# Nanobody substitutions against a Microbulbifer single-stranded DNA-binding protein

The target was the single-stranded DNA-binding protein from Microbulbifer: MAHRRSRNKVFLMGRVTVDFESIVSRNTAIAFNVATTEIWTDRQSGSTQEKTETHRCIAYGNRAEYLIKYGCKGSLIDLEGKLQHRMRTDQHGKDHITAEIVIRDVQIIDDWKSESGYMNSTC

The starting nanobody, numbered sequentially along its chain, was: QVQLQESGGGLVQPGGSLRLSCAASGSSVSSIVVGWYRQDPGKGRELVALIARGGQLLYAGSVKGRFTISRDNAKNTVYLEMSSLKPEDTAVYYCNAERVRGGRPDADFWGQGTQVTVSS

Folding the sequences together gives this model.
Amino acid sequence: MAHRRSRNKVFLMGRVTVDFESIVSRNTAIAFNVATTEIWTDRQSGSTQEKTETHRCIAYGNRAEYLIKYGCKGSLIDLEGKLQHRMRTDQHGKDHITAEIVIRDVQIIDDWKSESGYMNSTC
Amino acid sequence: QVQLQESGGGLVQPGGSLRLSCAASGSSVSSIVVGWYRQDPGKGRELVALIARGGQLLYAGSVKGRFTISRDNAKNTVYLEMSSLKPEDTAVYYCNAERVRGGRPDADFWGQGTQVTVSS
Repeated sequence: MAHRRSRNKVFLMGRVTVDFESIVSRNTAIAFNVATTEIWTDRQSGSTQEKTETHRCIAYGNRAEYLIKYGCKGSLIDLEGKLQHRMRTDQHGKDHITAEIVIRDVQIIDDWKSESGYMNSTC
Repeated sequence: QVQLQESGGGLVQPGGSLRLSCAASGSSVSSIVVGWYRQDPGKGRELVALIARGGQLLYAGSVKGRFTISRDNAKNTVYLEMSSLKPEDTAVYYCNAERVRGGRPDADFWGQGTQVTVSS
């Protein structure tokens, strides 16, 4: 190869926060959100702090079908994808750039059922 | 352990409609992945429509806009409403249920099938 390769990889493990949205494509395609949470202790107050980020994800083809069949809102998933930015225009004609993660690999993670009967799935 | 009973097949003219039913026992239809498959003689079974545990739907491209899958939790039954039927829809239709663990199927169960014939 005469040209340098770039690297564009995103790795997340988090919860699906919305119902899968079907999107128009020649293949099966869905959009959804994945939430990730960071937890730390604030050194000045001693209190536990929490920050949740929501990440827009798109899946196509077999990966979309897998998620449709076996996943849902509330599912814990482990994913690899690529970051991309998409221009969209709002109802007032103003352009916005939205970050999206296009899924390259995804697995639904089974939550542990504890001795107390704690449940992990909302499907 | 999951048992499935199909019904509703029959002979219909092109352009006609049928409703197939898949009554389940041994598990709630809301806890399994339920799909309709069809088979021509000598060929494998192909997916027609599927409803997942969370209510998400999949359709084969050849039936989109003509077929509708739905679920009635109170009757523990999954339906396939078929409209605008064509001769190429002629097949034995099978109901399939998949039990899912860890985001993967770990067992599946089949009904005995119901014949659909579309002929003038």

All structures and effects described here were computed, and none was confirmed by experiment.

## Val100 to Leu, Gly102 to Met

The first design enlarged two binder CDR3 residues: Val100, which rested against target Tyr70, and Gly102, which grazed target Ile108 and Asp110. Predicted binding was weaker. Leu100 added target Ile108 and the Met102 backbone hydrogen-bonded to target Gln107, but the binder shifted, and lost CDR2 contacts may have outweighed these gains.

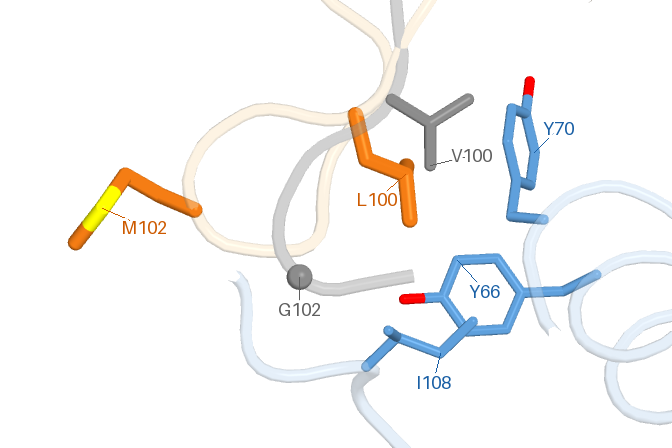
Val100 to Leu and Gly102 to Met near target Tyr70 and Ile108, with the old binder overlaid on the new pose (old side chains gray, new orange, target blue). These views use one predicted model apiece and draw its polar contacts as dashes; the discussion ignores those that don't recur across predictions.

## Leu57 to Ile, Glu98 to Thr, Arg104 to Asp

Binder Glu98 formed a salt bridge with target Lys69 and a hydrogen bond with target Tyr70, while the other replaced residues were peripheral. The substitutions were predicted to impair binding severely. No reliable pose emerged, plausibly because the short, neutral threonine could not pair with the lysine.

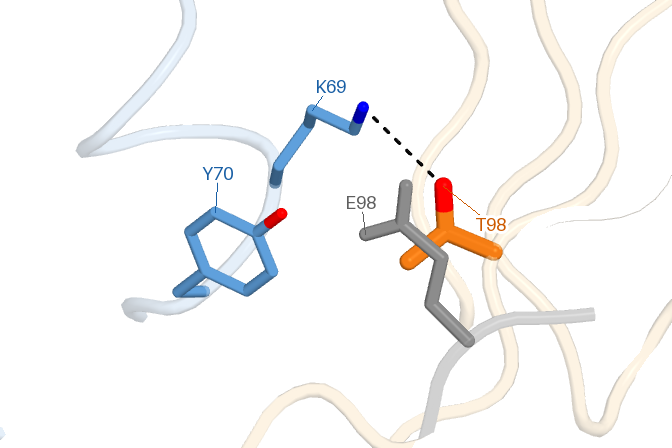
Glu98 to Thr beside target Lys69 and Tyr70.

## Val100 to Leu, Gly102 to Ile, Pro105 to Trp

Larger side chains replaced binder Val100 and Pro105, both against target Tyr70, and the marginal Gly102. The predicted effect was strongly negative. The binder could not be placed with confidence, perhaps because the added bulk crowded the tyrosine or reshaped CDR3.

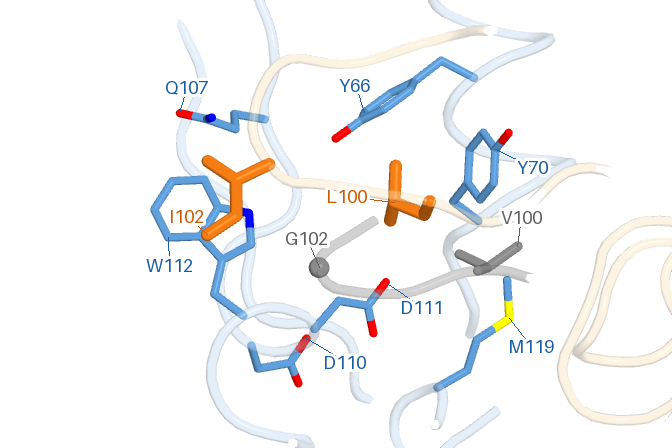
Val100 to Leu and Gly102 to Ile near target Tyr70, Gln107 and Asp110.

## Arg53 to Lys, Leu58 to Ile

In the binder's CDR2, Arg53 contacted the target's Tyr70 backbone and Cys123, and Leu58 lay across target helix residues Glu65, Ile68 and Lys69. Their conservative replacement was predicted to weaken binding. Lys53 stayed engaged, but Ile58 reached only Ile68 and binder Gln56 lost contacts, suggesting a looser fit for CDR2.

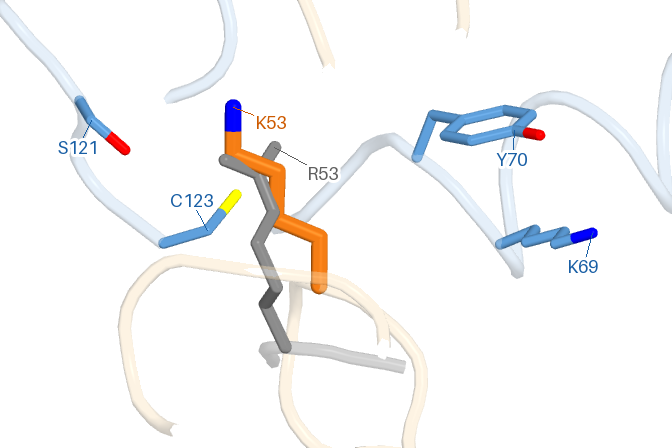
Arg53 to Lys near target Lys69, Tyr70 and Cys123.

## Gln56 to Asn, Gly103 to His

Binder Gln56 touched target Phe20, Ile68 and the Gly71 backbone, whereas Gly103 in CDR3 only brushed the target. This design was predicted to bind better and replaced the starting nanobody as the parent sequence. Asn56 hydrogen-bonded to the Ile68 and Gly71 backbones, while His103 lay against target Ile108 and hydrogen-bonded to target Asp110 and the Tyr70 backbone. The polar ring probably supplied an anchor that glycine could not, although neither substitution was tested alone.

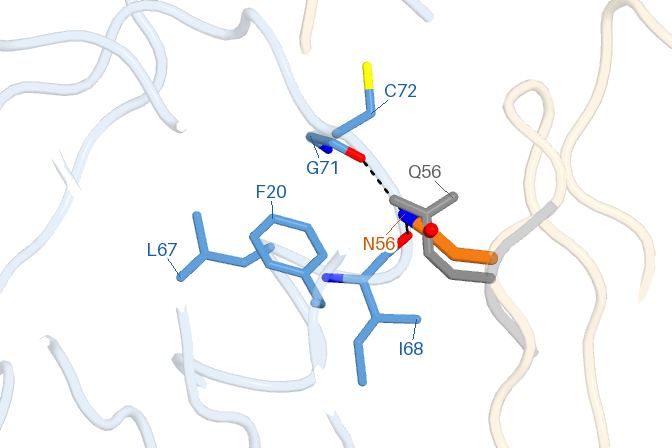
Gln56 to Asn among target Phe20, Ile68 and Gly71.

## Asn56 to Asp, Leu57 to Val, Tyr59 to Gly, Arg104 to Tyr

Of these binder residues, only Asn56 was well engaged, at target Ile68 and Gly71. Predicted binding was stronger, and all four substitutions were carried forward. In a shifted pose, Asp56 hydrogen-bonded to the target Phe20 backbone, despite the like charge of target Asp19 nearby, and the Gly59 backbone bonded to target Ser22. Binder Val33 and Leu47 also reached the helix, so the gain may reflect a general reseating.

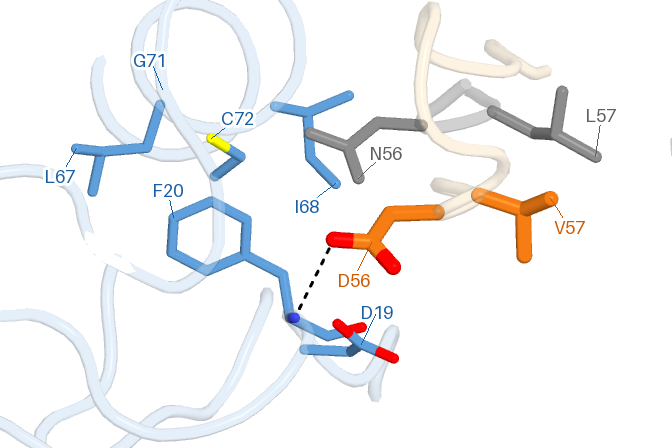
Asn56 to Asp and Leu57 to Val near target Asp19, Phe20 and Ile68.

## Leu50 to Phe, Glu98 to Asp, Gly102 to Lys, His103 to Phe

Binder Leu50, Glu98 and His103 together held target Ile68, Lys69, Tyr70, Ile108 and Asp110, with Gly102 at the margin. Predicted binding was much weaker after their replacement, and no dependable pose remained. Aspartate's shorter reach, the loss of histidine's hydrogen bonds or crowding by Phe50 could each have contributed.

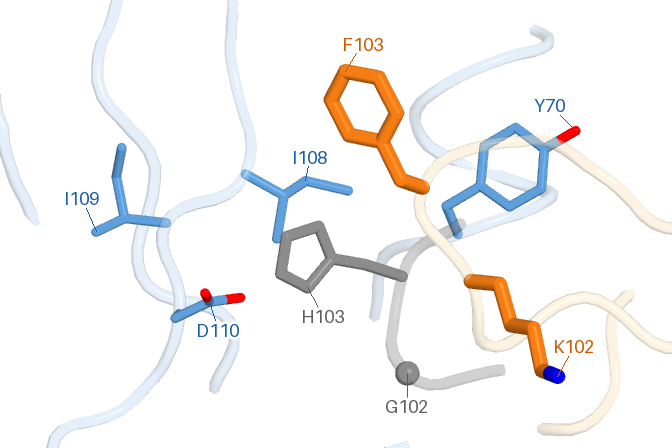
His103 to Phe and Gly102 to Lys, overlaid on the earlier pose, near target Tyr70, Ile108 and Asp110.

## Asp56 to Leu, Val57 to Leu

Leucines replaced binder Asp56, which contacted target Asp19, Phe20 and Ile68, and Val57, which skimmed target Ser22 and Ile68. The predicted effect was negative. As the binder moved, Leu57 took over the target patch of Thr28, Ala64, Glu65 and Ile68 from binder Leu58, while Leu56 made little contact. One hydrophobic anchor was apparently traded for another at the cost of a hydrogen bond.

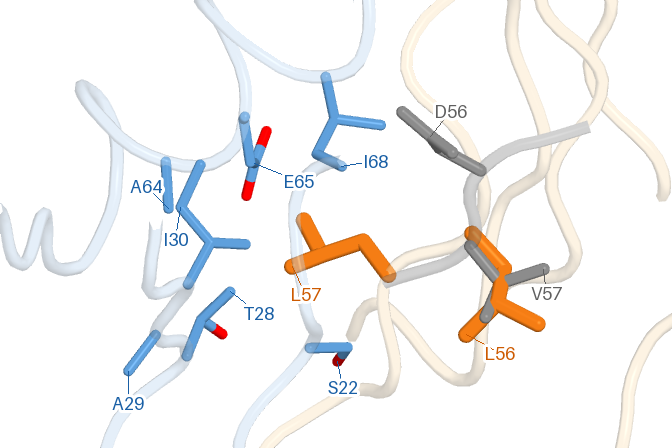
Val57 to Leu and Asp56 to Leu near target Thr28, Ala64, Glu65 and Ile68.

## Ala52 to Ser, Gly54 to Arg, Arg99 to Ile

Binder Ala52 sat against target Ile68, while Gly54 and Arg99 had no consistent partner. The substitutions were predicted to improve binding and entered the parent sequence. Ser52 retained Ile68, Ile99 remained unengaged, and Arg54 formed a salt bridge with target Asp19 while lying along target Cys72 and Cys123. That added reach may have helped, though its contribution was not isolated and binder Asp56 lost its hydrogen bond.

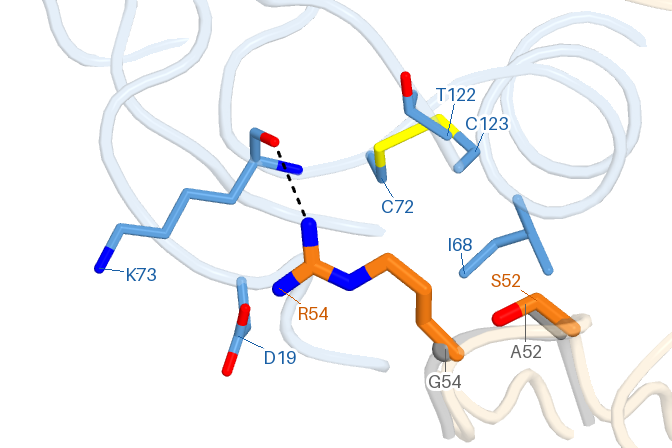
Gly54 to Arg and Ala52 to Ser near target Asp19, Ile68, Cys72 and Cys123.

## Arg54 to Pro, Tyr104 to Arg, Asp106 to Glu

This design replaced binder Arg54, the partner of target Asp19, and two CDR3 residues with little or no contact. Predicted binding was essentially unchanged, and the parent sequence was kept. Pro54 touched only target Cys123, and binder His103 lost some contacts. The salt bridge thus seemed dispensable, unless the other substitutions compensated.

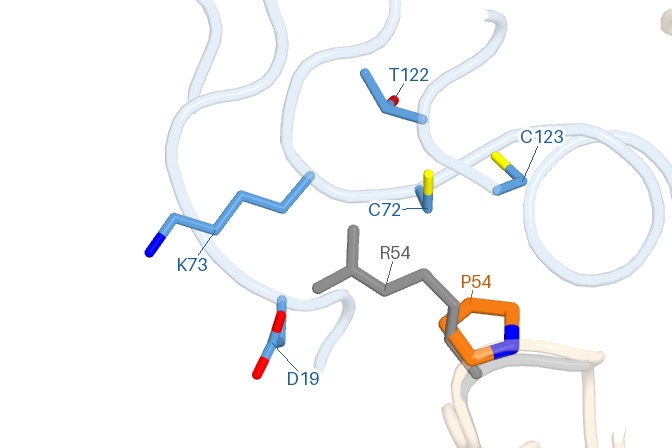
Arg54 to Pro near target Asp19, Cys72 and Cys123.

## Asp56 to His, Tyr104 to Met

Binder Asp56 sat near the similarly charged target Asp19, and Tyr104 grazed target Tyr70 and Asp110. With histidine and methionine there, the nanobody was predicted to bind worse. His56 hydrogen-bonded to Asp19, but binder Gly59 lost target Ser22 and binder His103 left Tyr70, which may have outweighed the relief of repulsion.

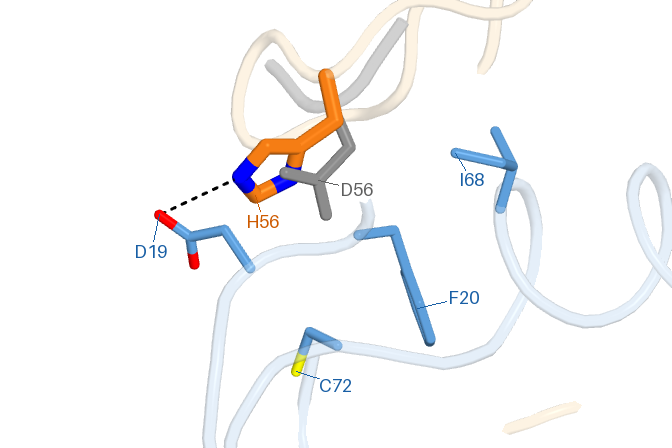
Asp56 to His beside target Asp19 and Phe20.

## Ser52 to Thr, Tyr104 to Gly, Pro105 to Gly

Binder Ser52 and Pro105 leaned on target Ile68 and Tyr70, respectively, with Tyr104 at the edge. Replacing them was predicted to weaken binding greatly. No convincing pose was found, possibly because consecutive glycines loosened CDR3 or threonine crowded the helix.

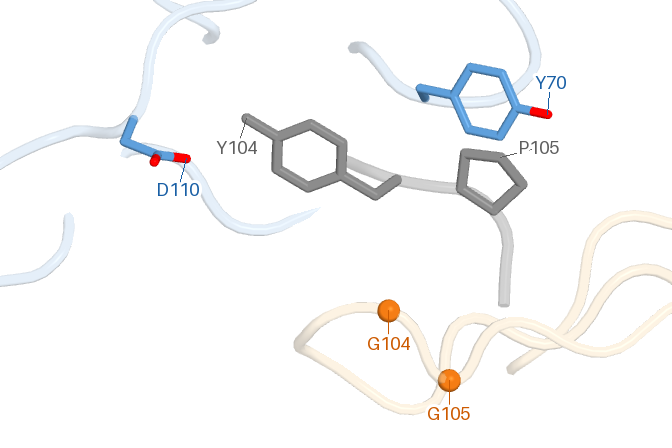
Tyr104 to Gly and Pro105 to Gly, overlaid on the earlier pose, near target Tyr70 and Asp110.

## Arg54 to Trp, Asp56 to Asn, Leu58 to Asn, Gly59 to Phe

In CDR2, Arg54 and Asp56 faced target Asp19, Leu58 covered the patch around target Ile68, and Gly59 bonded to target Ser22. The design was predicted to bind far worse. The pose shifted, and although Asn56 regained hydrogen bonds to the target backbone, Trp54 lacked the salt bridge, Asn58 kept only Ile68 and Phe59 had no stable contact. Losing leucine's nonpolar surface was a plausible contributor.

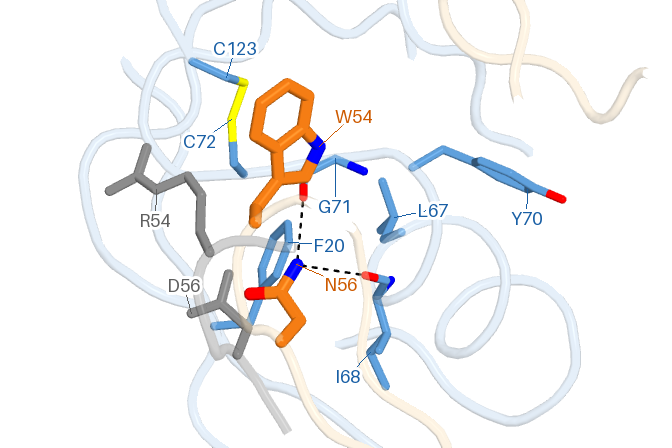
Arg54 to Trp and Asp56 to Asn near target Ile68, Gly71, Cys72 and Cys123.

## Leu50 to Lys, Tyr104 to Ser

Polar residues replaced the peripheral binder Tyr104 and binder Leu50, which spanned target Glu65, Ile68 and Lys69. The predicted effect was large and negative, leaving no trustworthy pose. Burying a positive charge beside Lys69 was the likelier cause.

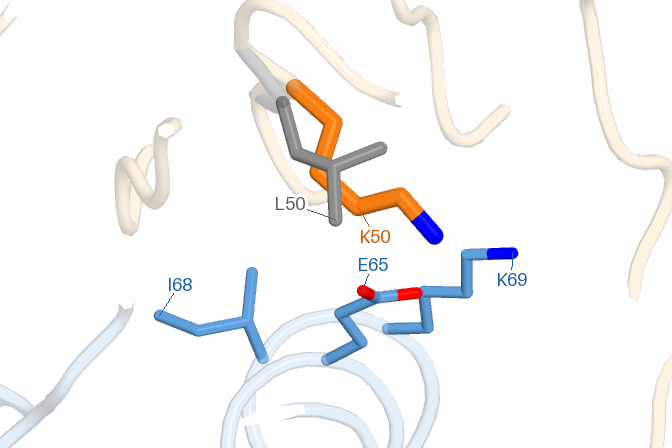
Leu50 to Lys, overlaid on the earlier pose, beside target Glu65, Ile68 and Lys69.

## Arg53 to Gln, Val57 to Ala, Leu58 to Tyr, Tyr104 to Arg

Binder Arg53 held target Cys123 and binder Leu58 lay on the helix, while Val57 and Tyr104 made glancing contacts. These substitutions were predicted to impair binding sharply. Gln53 and Ala57 disengaged, and Tyr58 met target Ser22, Ile30 and Ile68 in a shifted pose. Other helix contacts disappeared, suggesting that the larger ring may have unseated the binder.

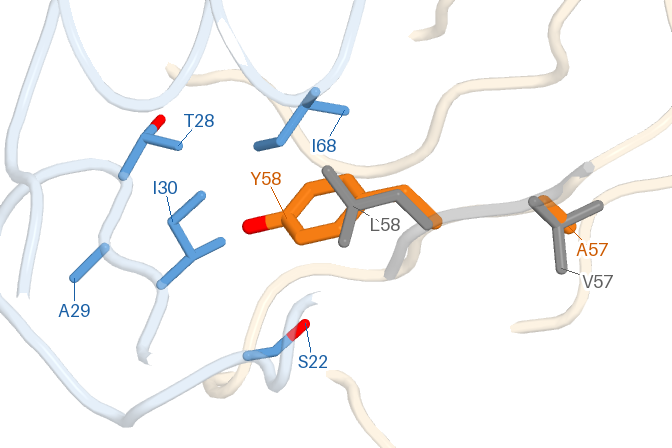
Leu58 to Tyr and Val57 to Ala near target Ser22, Ile30 and Ile68, with the old binder overlaid on the new pose.

## Val57 to Thr, Gly59 to Tyr, Tyr104 to Arg

The binder's Gly59 backbone bonded to target Ser22, whereas Val57 and Tyr104 hardly met the target. Predicted binding was weaker once they were replaced. Tyr59 preserved that bond, but binder Gly61 lost its backbone bond to target Thr28 and binder His103 loosened. The same His103 losses had been tolerated earlier, so the Thr28 bond may have mattered more.

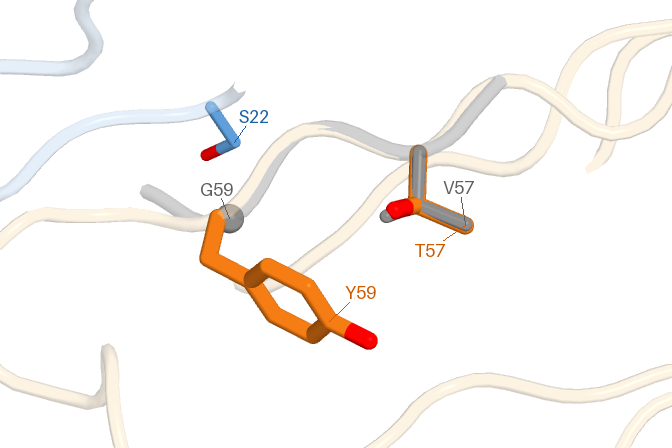
Gly59 to Tyr and Val57 to Thr beside target Ser22.

## The resulting design and the target's preferences

The best design combined Ala52 to Ser, Gly54 to Arg, Gln56 to Asp, Leu57 to Val, Tyr59 to Gly, Arg99 to Ile, Gly103 to His and Arg104 to Tyr. It was predicted to bind far better than the starting nanobody, and its sequence was: QVQLQESGGGLVQPGGSLRLSCAASGSSVSSIVVGWYRQDPGKGRELVALISRRGDVLGAGSVKGRFTISRDNAKNTVYLEMSSLKPEDTAVYYCNAEIVRGHYPDADFWGQGTQVTVSS

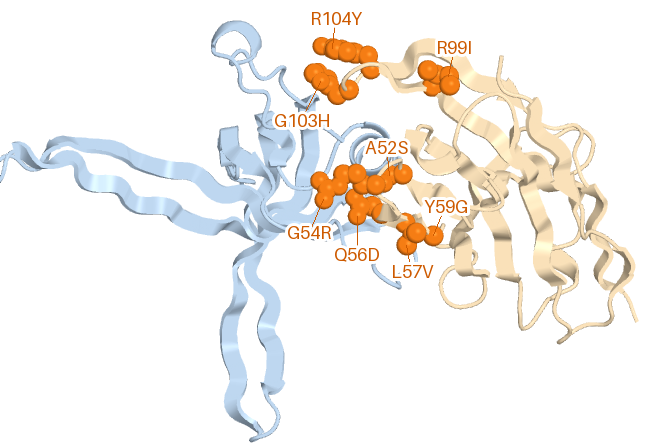
The final complex, with the target pale blue, the binder pale orange and substituted side chains as orange spheres.

The predictions favored a binder centered on target Glu65, Ile68, Lys69 and Tyr70. Binder leucines at 50 and 58 covered this helix, Glu98 paired with its lysine, and compact Val100 and Pro105 met its tyrosine. Around this core, the favored binder had a hydrogen-bonding ring at 103 facing target Asp110, a small residue at 52, glycine at 59, and arginines at 53 and 54 reaching target Cys123, although Arg54 appeared replaceable.

Because substitutions always came in groups, individual liabilities remained inferences. The predictions disfavored designs that placed polar or aromatic residues at binder positions 50 or 58, shortened Glu98, added bulk at 100 and 102, or removed Pro105, and new contacts brought no predicted gain when they displaced Leu58 from the helix.